A glutamate, charged among oily leucines and phenylalanines, marks this site on SdhE, an FAD assembly factor from Gammaproteobacteria.

The target's sequence is: MLSESEFKRIRWACRRGMLELDLMMVPYVEDRFATLSEEDQHRFVRLLECEDTELFKWFLGKDSPEDPEHALIVNDIISYAKSK

The 93-residue minibinder starts as: SGRRARRVVRRRIRRLLRIKRRNPGASFRELAALFIEARKDDPGIPENNKSIFLGAVILRLILETGADSEDTVFRLFSDFVGEESFDFFERVL

This is the structural model for those sequences.
């Protein structure tokens, strides 16, 4: 499990400055991230390394991640956003 | 067919245009906040975060293009996302 200090850093990093992305990612980090397996938490941390334009196109459905690790988390974020 | 998704998108467009018209000079973030609040009183706009994301996308398009009618905004949005995206929206909205 990630430490509290690592979680705080991730919360800060998920705020991208692009409102559309923040609307998808911030609630996910605040409400769902802590319930993920450690493996999925690491997948999310790696997803944060992607560019804002890539993330935006994926959340909008204009494109799909080629990396299956990214696809797993992107799909989970979309599913969570739909449920909330 | 995406028929429901199209109706949902048009309802968001109408609401966003009304909000913009009533708040001249408001910024993107101010108008988005007004939309988020207004959806609480509109049963035709789902309260989920994906719906809010879509609203923010449409709002940015309105502000960047200056479009001021539902039909014009809908055409621009449809061109931007592509017609196949309405099948995607049908699944997630």
């Amino acid at each position: 499990m990630l430490s509290e200090s690592e979680f705080k850093r991730i919360r800060w990093a998920c705020r991208r400055g692009m409102l559309e992305l923040d609307l998808m990612m911030v609630p996910y980090v605040e409400d769902r991230f802590a319930t993920l397996s450690e493996e999925d938490q690491h997948r999310f941390v790696r997803l944060l390394e992607c560019e804002d334009t890539e993330l935006f196109k994926w959340f909008l459905g204009k494109d799909s991640p080629e990396d299956p690790e990214h696809a797993l988390i992107v799909n989970d974020i979309i599913s969570y956003a739909k449920s909330k | 067919s995406g028929r429901r998704a199209r109706r949902v998108v048009r309802r968001r467009i109408r609401r966003l245009l009304r909000i913009k018209r009533r708040n001249p000079g408001a910024s993107f973030r101010e108008l988005a906040a007004l939309f988020i609040e207004a959806r609480k009183d509109d049963p035709g706009i789902p309260e989920n975060n994906k719906s809010i994301f879509l609203g923010a996308v449409i709002l940015r398009l309105i502000l960047e293009t200056g479009a001021d009618s539902e039909d014009t905004v809908f055409r621009l949005f449809s061109d931007f996302v592509g017609e196949e995206s309405f099948d995607f929206f049908e699944r997630v909205l």

All structures here are predicted, and every gain or loss in binding is computed, not measured. Each design changes the incumbent, the best binder so far, and is compared with it.

## Design 1

On binder helix 3, Phe53 touches target Glu20, Met24, Phe56, Phe59 and Leu60, Val57 shares that patch, and Arg60 forms a salt bridge with Glu20. What do Phe53Met, Val57Asp and Arg60Asp do?

The design ranks far worse, with no reliable pose. The aspartates probably repel Glu20, though losing the ring may also matter.

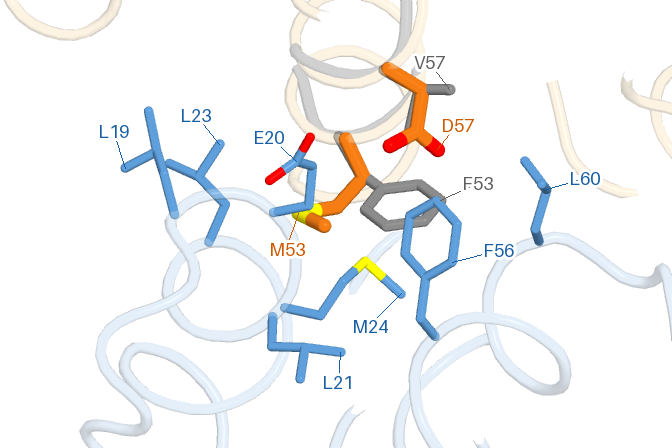
Phe53Met and Val57Asp overlaid on the earlier pose, old side chains gray and new orange, with target residues including Glu20 and Phe56 blue. Dashes in these pictures mark polar contacts in a single prediction; some don't hold up in repeat predictions, and the text doesn't count them.

## Design 2

Binder Phe80, on helix 4, lies against target Phe56 and Leu60, its backbone hydrogen-bonding to Lys62. How does Phe80His fare?

It comes out far behind in the prediction and cannot be placed confidently. A smaller, more polar ring likely suits this hydrophobic patch poorly.

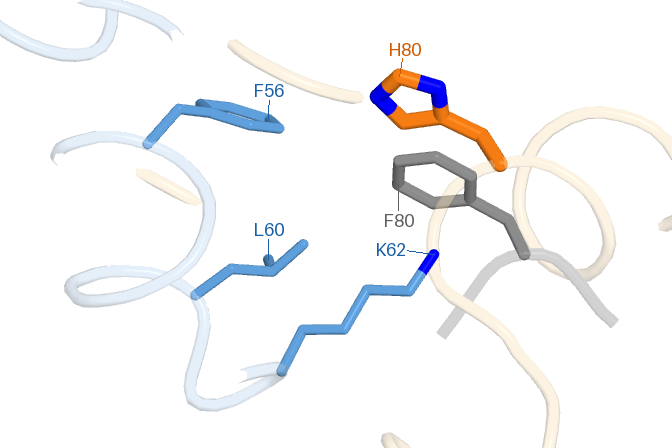
Phe80His beside target Phe56, Leu60 and Lys62.

## Design 3

Binder Arg29, on helix 2, rests on target Leu19. What follows from Arg29Thr?

It is predicted to bind far worse, and its position is uncertain. Threonine may be too short to cover Leu19, and is less comfortable in helices.

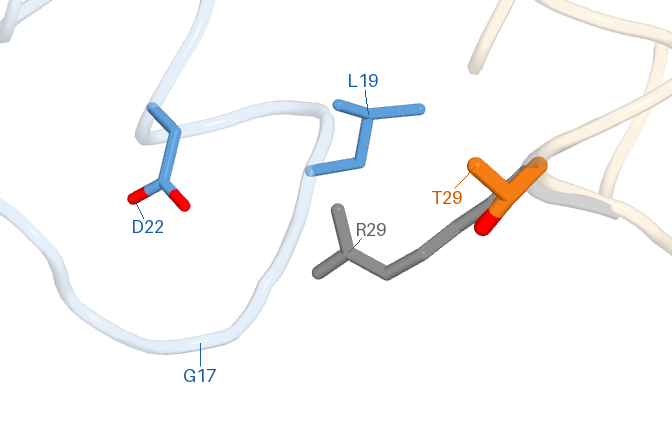
Arg29Thr near target Gly17, Leu19 and Asp22.

## Design 4

Binder Ala56, on helix 3, grazes target Glu20 and Leu23. What does Ala56Asn bring?

The modelled interface deteriorates sharply, leaving no dependable pose. Perhaps there is too little room for a larger, polar group.

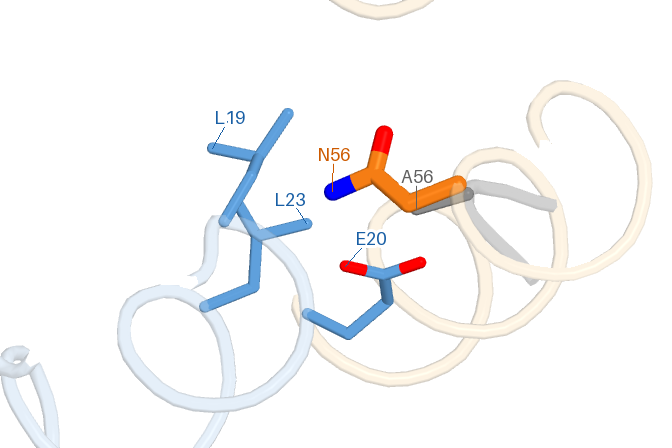
Ala56Asn overlaid on the earlier pose, by target Leu19, Glu20 and Leu23.

## Design 5

Binder Phe28, on helix 2, touches target Leu19 and Glu20. Val92, on helix 5, meets target Ile78, while Val8, on helix 1, has no regular partner. How do Val8Ile, Phe28Tyr and Val92Asn fare?

The design ranks better and becomes the incumbent. Tyr28 stays on Leu19 and hydrogen-bonds to Glu20, Asn92 still meets Ile78, and Ile8 remains unengaged. A hydroxyl for the carboxylate plausibly helps, but no change is tested alone.

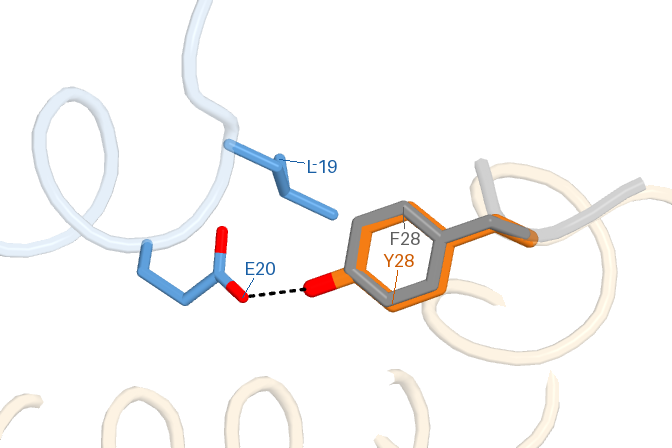
Phe28Tyr beside target Leu19 and Glu20.

## Design 6

Binder Val57 sits against target Glu20, Phe56 and Leu60. Where does Val57Ala land?

It comes out behind in the prediction. Ala57 reaches only Phe56, although binder Lys50 gains contact with target Lys82. Valine's branches probably fill space that alanine leaves empty.

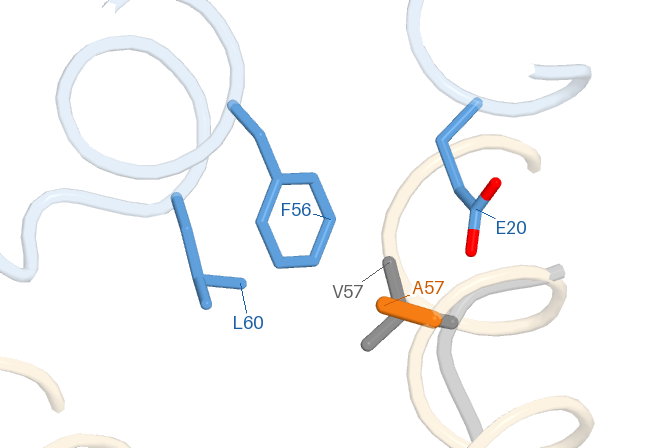
Val57Ala with target Glu20, Phe56 and Leu60.

## Design 7

Binder Glu47, in a loop, brushes target Lys84, while Lys20 on helix 1 and Phe77 on helix 4 lack consistent partners. What comes of Lys20Arg, Glu47Asp and Phe77Trp?

The modelled interface improves, and all three carry forward, though none gains a contact. Elsewhere, binder Tyr28 settles against target Glu20 and binder Lys50 against target Lys82. Binder Val57 and Phe88 ease off target Leu60, and binder Arg91 loses its backbone hydrogen bond to Lys82. These mixed shifts leave the gain unexplained.

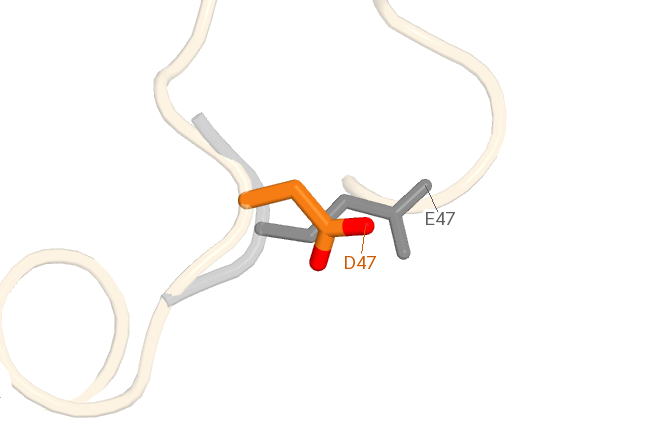
Glu47Asp, with no target residue near enough to draw.

## Design 8

Binder Asn49, on helix 3, touches target Ala81 and Lys84, bonding backbone to backbone with Ala81. Binder Ala56 skims target Glu20 and Leu23, and Arg91, on helix 5, skims target Lys82. What about Asn49Glu, Ala56Arg and Arg91Glu?

The design ranks far worse and finds no convincing pose. Crowding by arginine would fit the Ala56Asn result, but the glutamates could contribute.

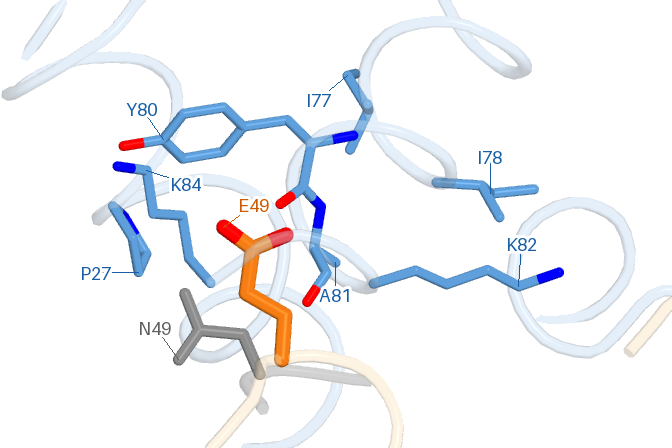
Asn49Glu overlaid on the earlier pose, near target Pro27, Ala81 and Lys84.

## Design 9

Binder loop residue Asn48 contacts target Lys82 and Lys84. Lys50, on helix 3, touches target Met24, Ala81 and Lys82 and hydrogen-bonds to the Phe59 and Ala81 backbones. Binder Phe53 covers the hydrophobic patch. How do Asn48Tyr, Lys50Met and Phe53Ile fare?

The binder is predicted to bind far worse, with its placement unresolved. Isoleucine may not span the patch as a ring does, though the three effects cannot be separated.

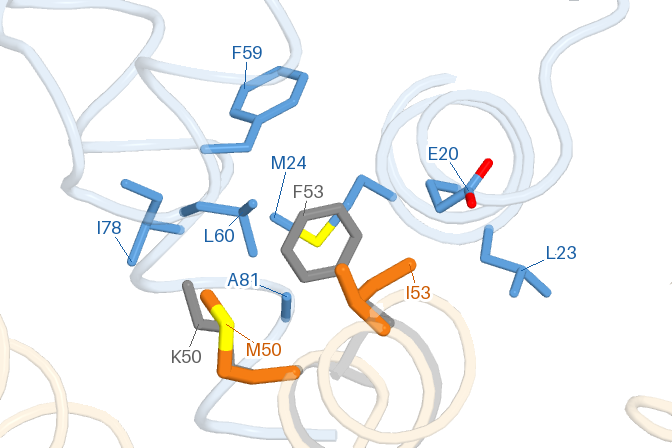
Lys50Met and Phe53Ile near target Met24, Phe59 and Ala81.

## Design 10

Binder Lys50 bonds to the backbone of target Phe59, while binder Phe53 and Phe80 share target Phe56 and Leu60. What do Lys50Glu, Phe53Ile and Phe80Leu do?

The modelled interface deteriorates greatly, and no trustworthy pose emerges. Removing two rings likely thins the packing, and glutamate cannot donate lysine's hydrogen bond.

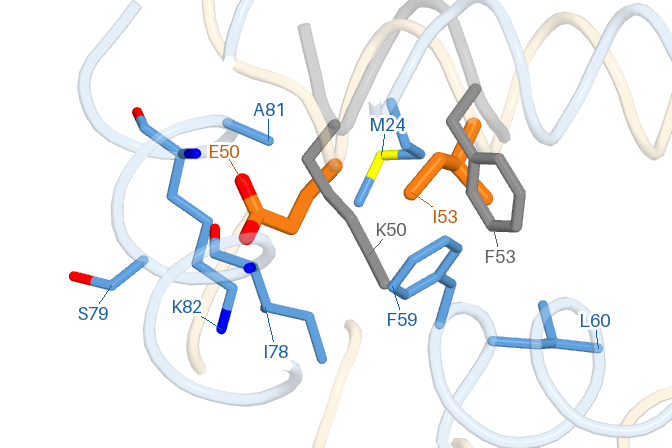
Phe53Ile and Lys50Glu overlaid on the earlier pose, near target Met24, Phe59 and Leu60.

## Design 11

Binder Tyr28 lies on target Leu19 and bonds to Glu20. On helix 3, Ile52 touches target Leu23, which binder Ala56 grazes. Where do Tyr28Met, Ile52Val and Ala56Pro lead?

The design comes out far behind in the prediction, without a settled pose. Proline may distort the helix, while the other changes remove a hydrogen-bonding ring and shorten a side chain.

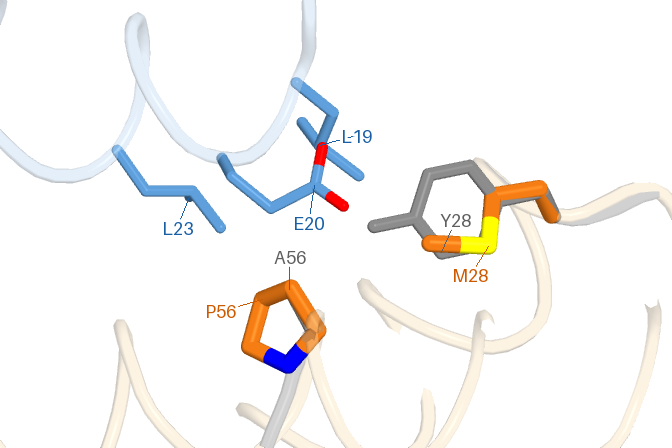
Tyr28Met and Ala56Pro overlaid on the earlier pose, by target Leu19, Glu20 and Leu23.

## Design 12

Binder Val57 now touches just target Glu20 and Phe56. How does Val57Ala fare in this incumbent?

It ranks far worse. Ala57 keeps Phe56, but both it and binder Tyr28 lose packing against Glu20. Helix 5 gains contacts with target Leu60, Ile78 and Lys82, apparently too little to repay the looser fit around the glutamate.

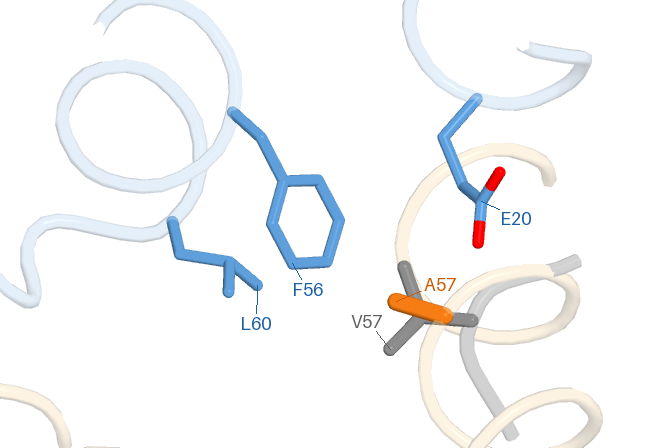
Val57Ala beside target Glu20, Phe56 and Leu60.

## Design 13

Binder Phe88, on helix 5, lightly brushes target Leu60 and Gly61. What follows from Phe88Val?

It is predicted to bind worse. Val88 holds no lasting contact, suggesting that the ring's reach is useful even at the margin.

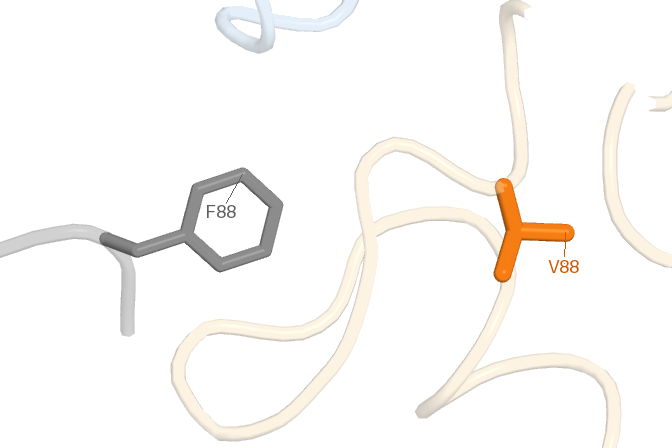
Phe88Val, with the old binder overlaid on the new pose and no target residue near enough to draw.

## Design 14

Binder Ala32, on helix 2, only just reaches target Leu19. What does Ala32Met bring?

The modelled interface deteriorates markedly. Met32 presses on Leu19 and helix 5 gains contacts, but binder Tyr28 loses packing against target Glu20, and binder Arg29 loses a hydrogen bond to the target's Gly17 backbone. The added bulk may displace helix 2.

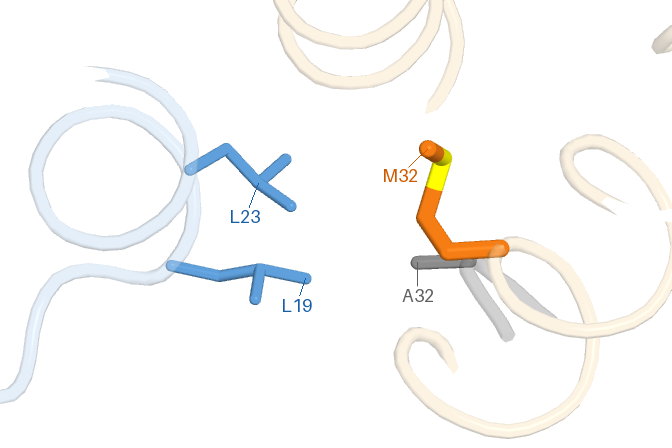
Ala32Met beside target Leu19 and Leu23.

## Design 15

Binder Arg29 engages target Gly17 and Leu19, binder Ala32 skims Leu19, and binder Phe53 spans the hydrophobic patch. What comes of Arg29Lys, Ala32Gly and Phe53Ser?

The design ranks far worse, with no credible pose. Serine probably leaves the patch uncovered, and glycine may loosen helix 2.

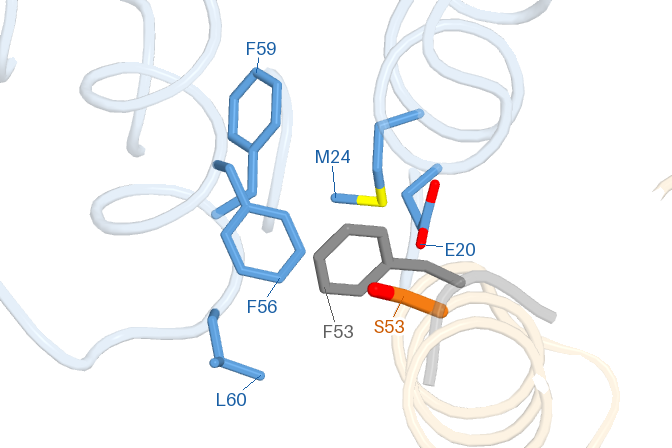
Phe53Ser overlaid on the earlier pose, near target Met24, Phe56, Phe59 and Leu60.

## Design 16

Binder Val57 meets target Glu20 and Phe56, while binder Ser69, in a loop, and Phe89, on helix 5, lack regular partners. How do Val57Ala, Ser69Asp and Phe89Tyr fare?

They come out far behind in the prediction. Tyr89 reaches target Leu60 and Asp69 stays unengaged. Binder Ala57 and Tyr28 lose packing against Glu20, and binder Arg29 against target Leu19. Given design 12, Val57Ala could account for the drop.

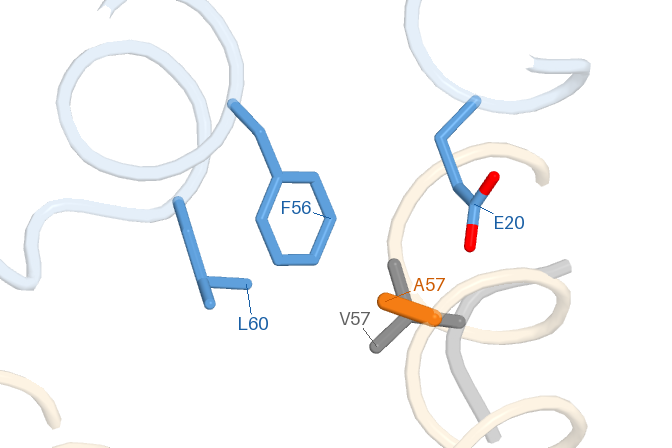
Val57Ala near target Glu20, Phe56 and Leu60.

## Design 17

Binder Lys50 lies along target Met24, Ala81 and Lys82, hydrogen-bonding to the Phe59 and Ala81 backbones. What does Lys50Phe do?

It is predicted to bind better and becomes the incumbent. Phe50 keeps Met24 and Ala81, including the backbone bond, but gives up Phe59 and Lys82. Helix 5 gains contacts with target Leu60, Ile78 and Lys82, while binder Arg29 slips off target Leu19 and binder Asn48 off target Lys84. A ring probably suits these nonpolar neighbours better than a partly buried charge.

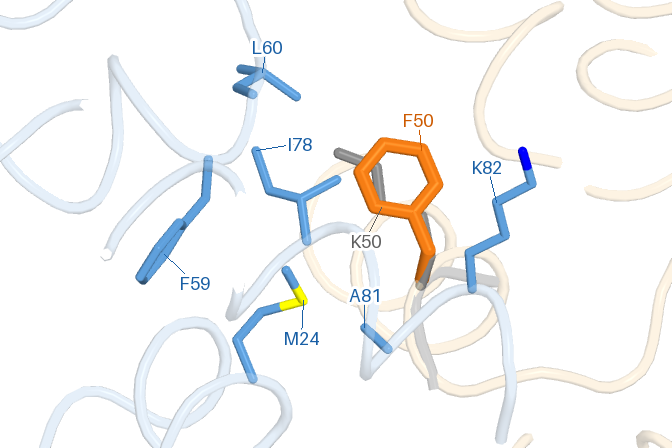
Lys50Phe among target Met24, Phe59 and Ala81.

## Design 18

Binder Asn49 touches target Ala81 and Lys84 and shares a backbone hydrogen bond with Ala81. Where does Asn49Leu land?

It ranks about the same, so the incumbent stays. Leu49 keeps those contacts and adds target Pro27. The backbone bond, available to either residue, may be what counts.

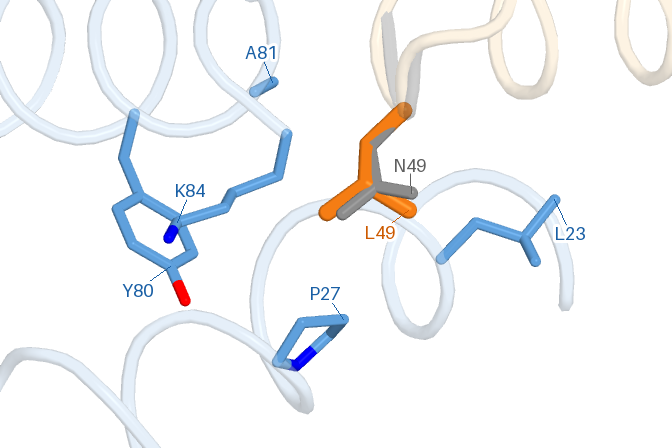
Asn49Leu near target Pro27, Ala81 and Lys84.

## Design 19

Binder Phe50 rests on target Met24 and Ala81, with a backbone bond to the latter. What follows from Phe50Gln?

The design ranks worse. Gln50 touches both and restores the bond to target Phe59, but loses the one to Ala81. As with lysine, a polar link seems worth less here than aromatic packing.

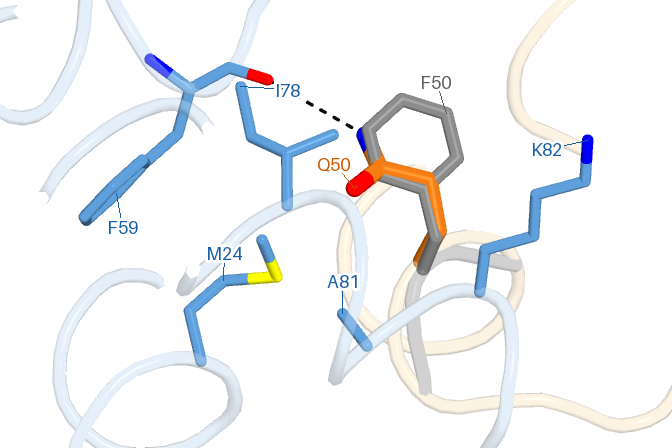
Phe50Gln among target Met24, Phe59 and Ala81.

## The resulting binder

Design 17 is the best overall, ranking far better than the start, with a confidently predicted interface. It carries Val8Ile, Lys20Arg, Phe28Tyr, Glu47Asp, Lys50Phe, Phe77Trp and Val92Asn.

Its sequence is: SGRRARRIVRRRIRRLLRIRRRNPGASYRELAALFIEARKDDPGIPDNNFSIFLGAVILRLILETGADSEDTVFRLWSDFVGEESFDFFERNL

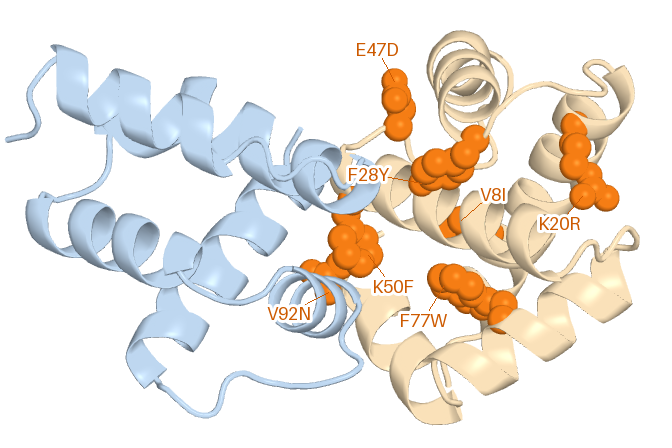
The final complex, target pale blue and binder pale orange, with changed side chains as orange spheres.

## What SdhE asks of a binder

The predictions favor enclosing target Glu20 with a hydrogen bond from binder Tyr28, a salt bridge from Arg60 and packing from Val57. They favor aromatic rings at binder positions 50, 53 and 80, over target Met24, Phe56, Phe59 and Leu60, although Phe53 is only ever changed alongside other residues. Binder Trp77 and Phe88 add cover on Leu60, and binder Arg29 reaches the backbone of target Gly17. Binder position 49 accepts asparagine or leucine.

They disfavor enlarging binder Ala32 or Ala56, shortening Arg29, Val57 or Phe88, and putting polar side chains at 50 or 80. Acidic residues facing target Glu20 are probably best avoided too.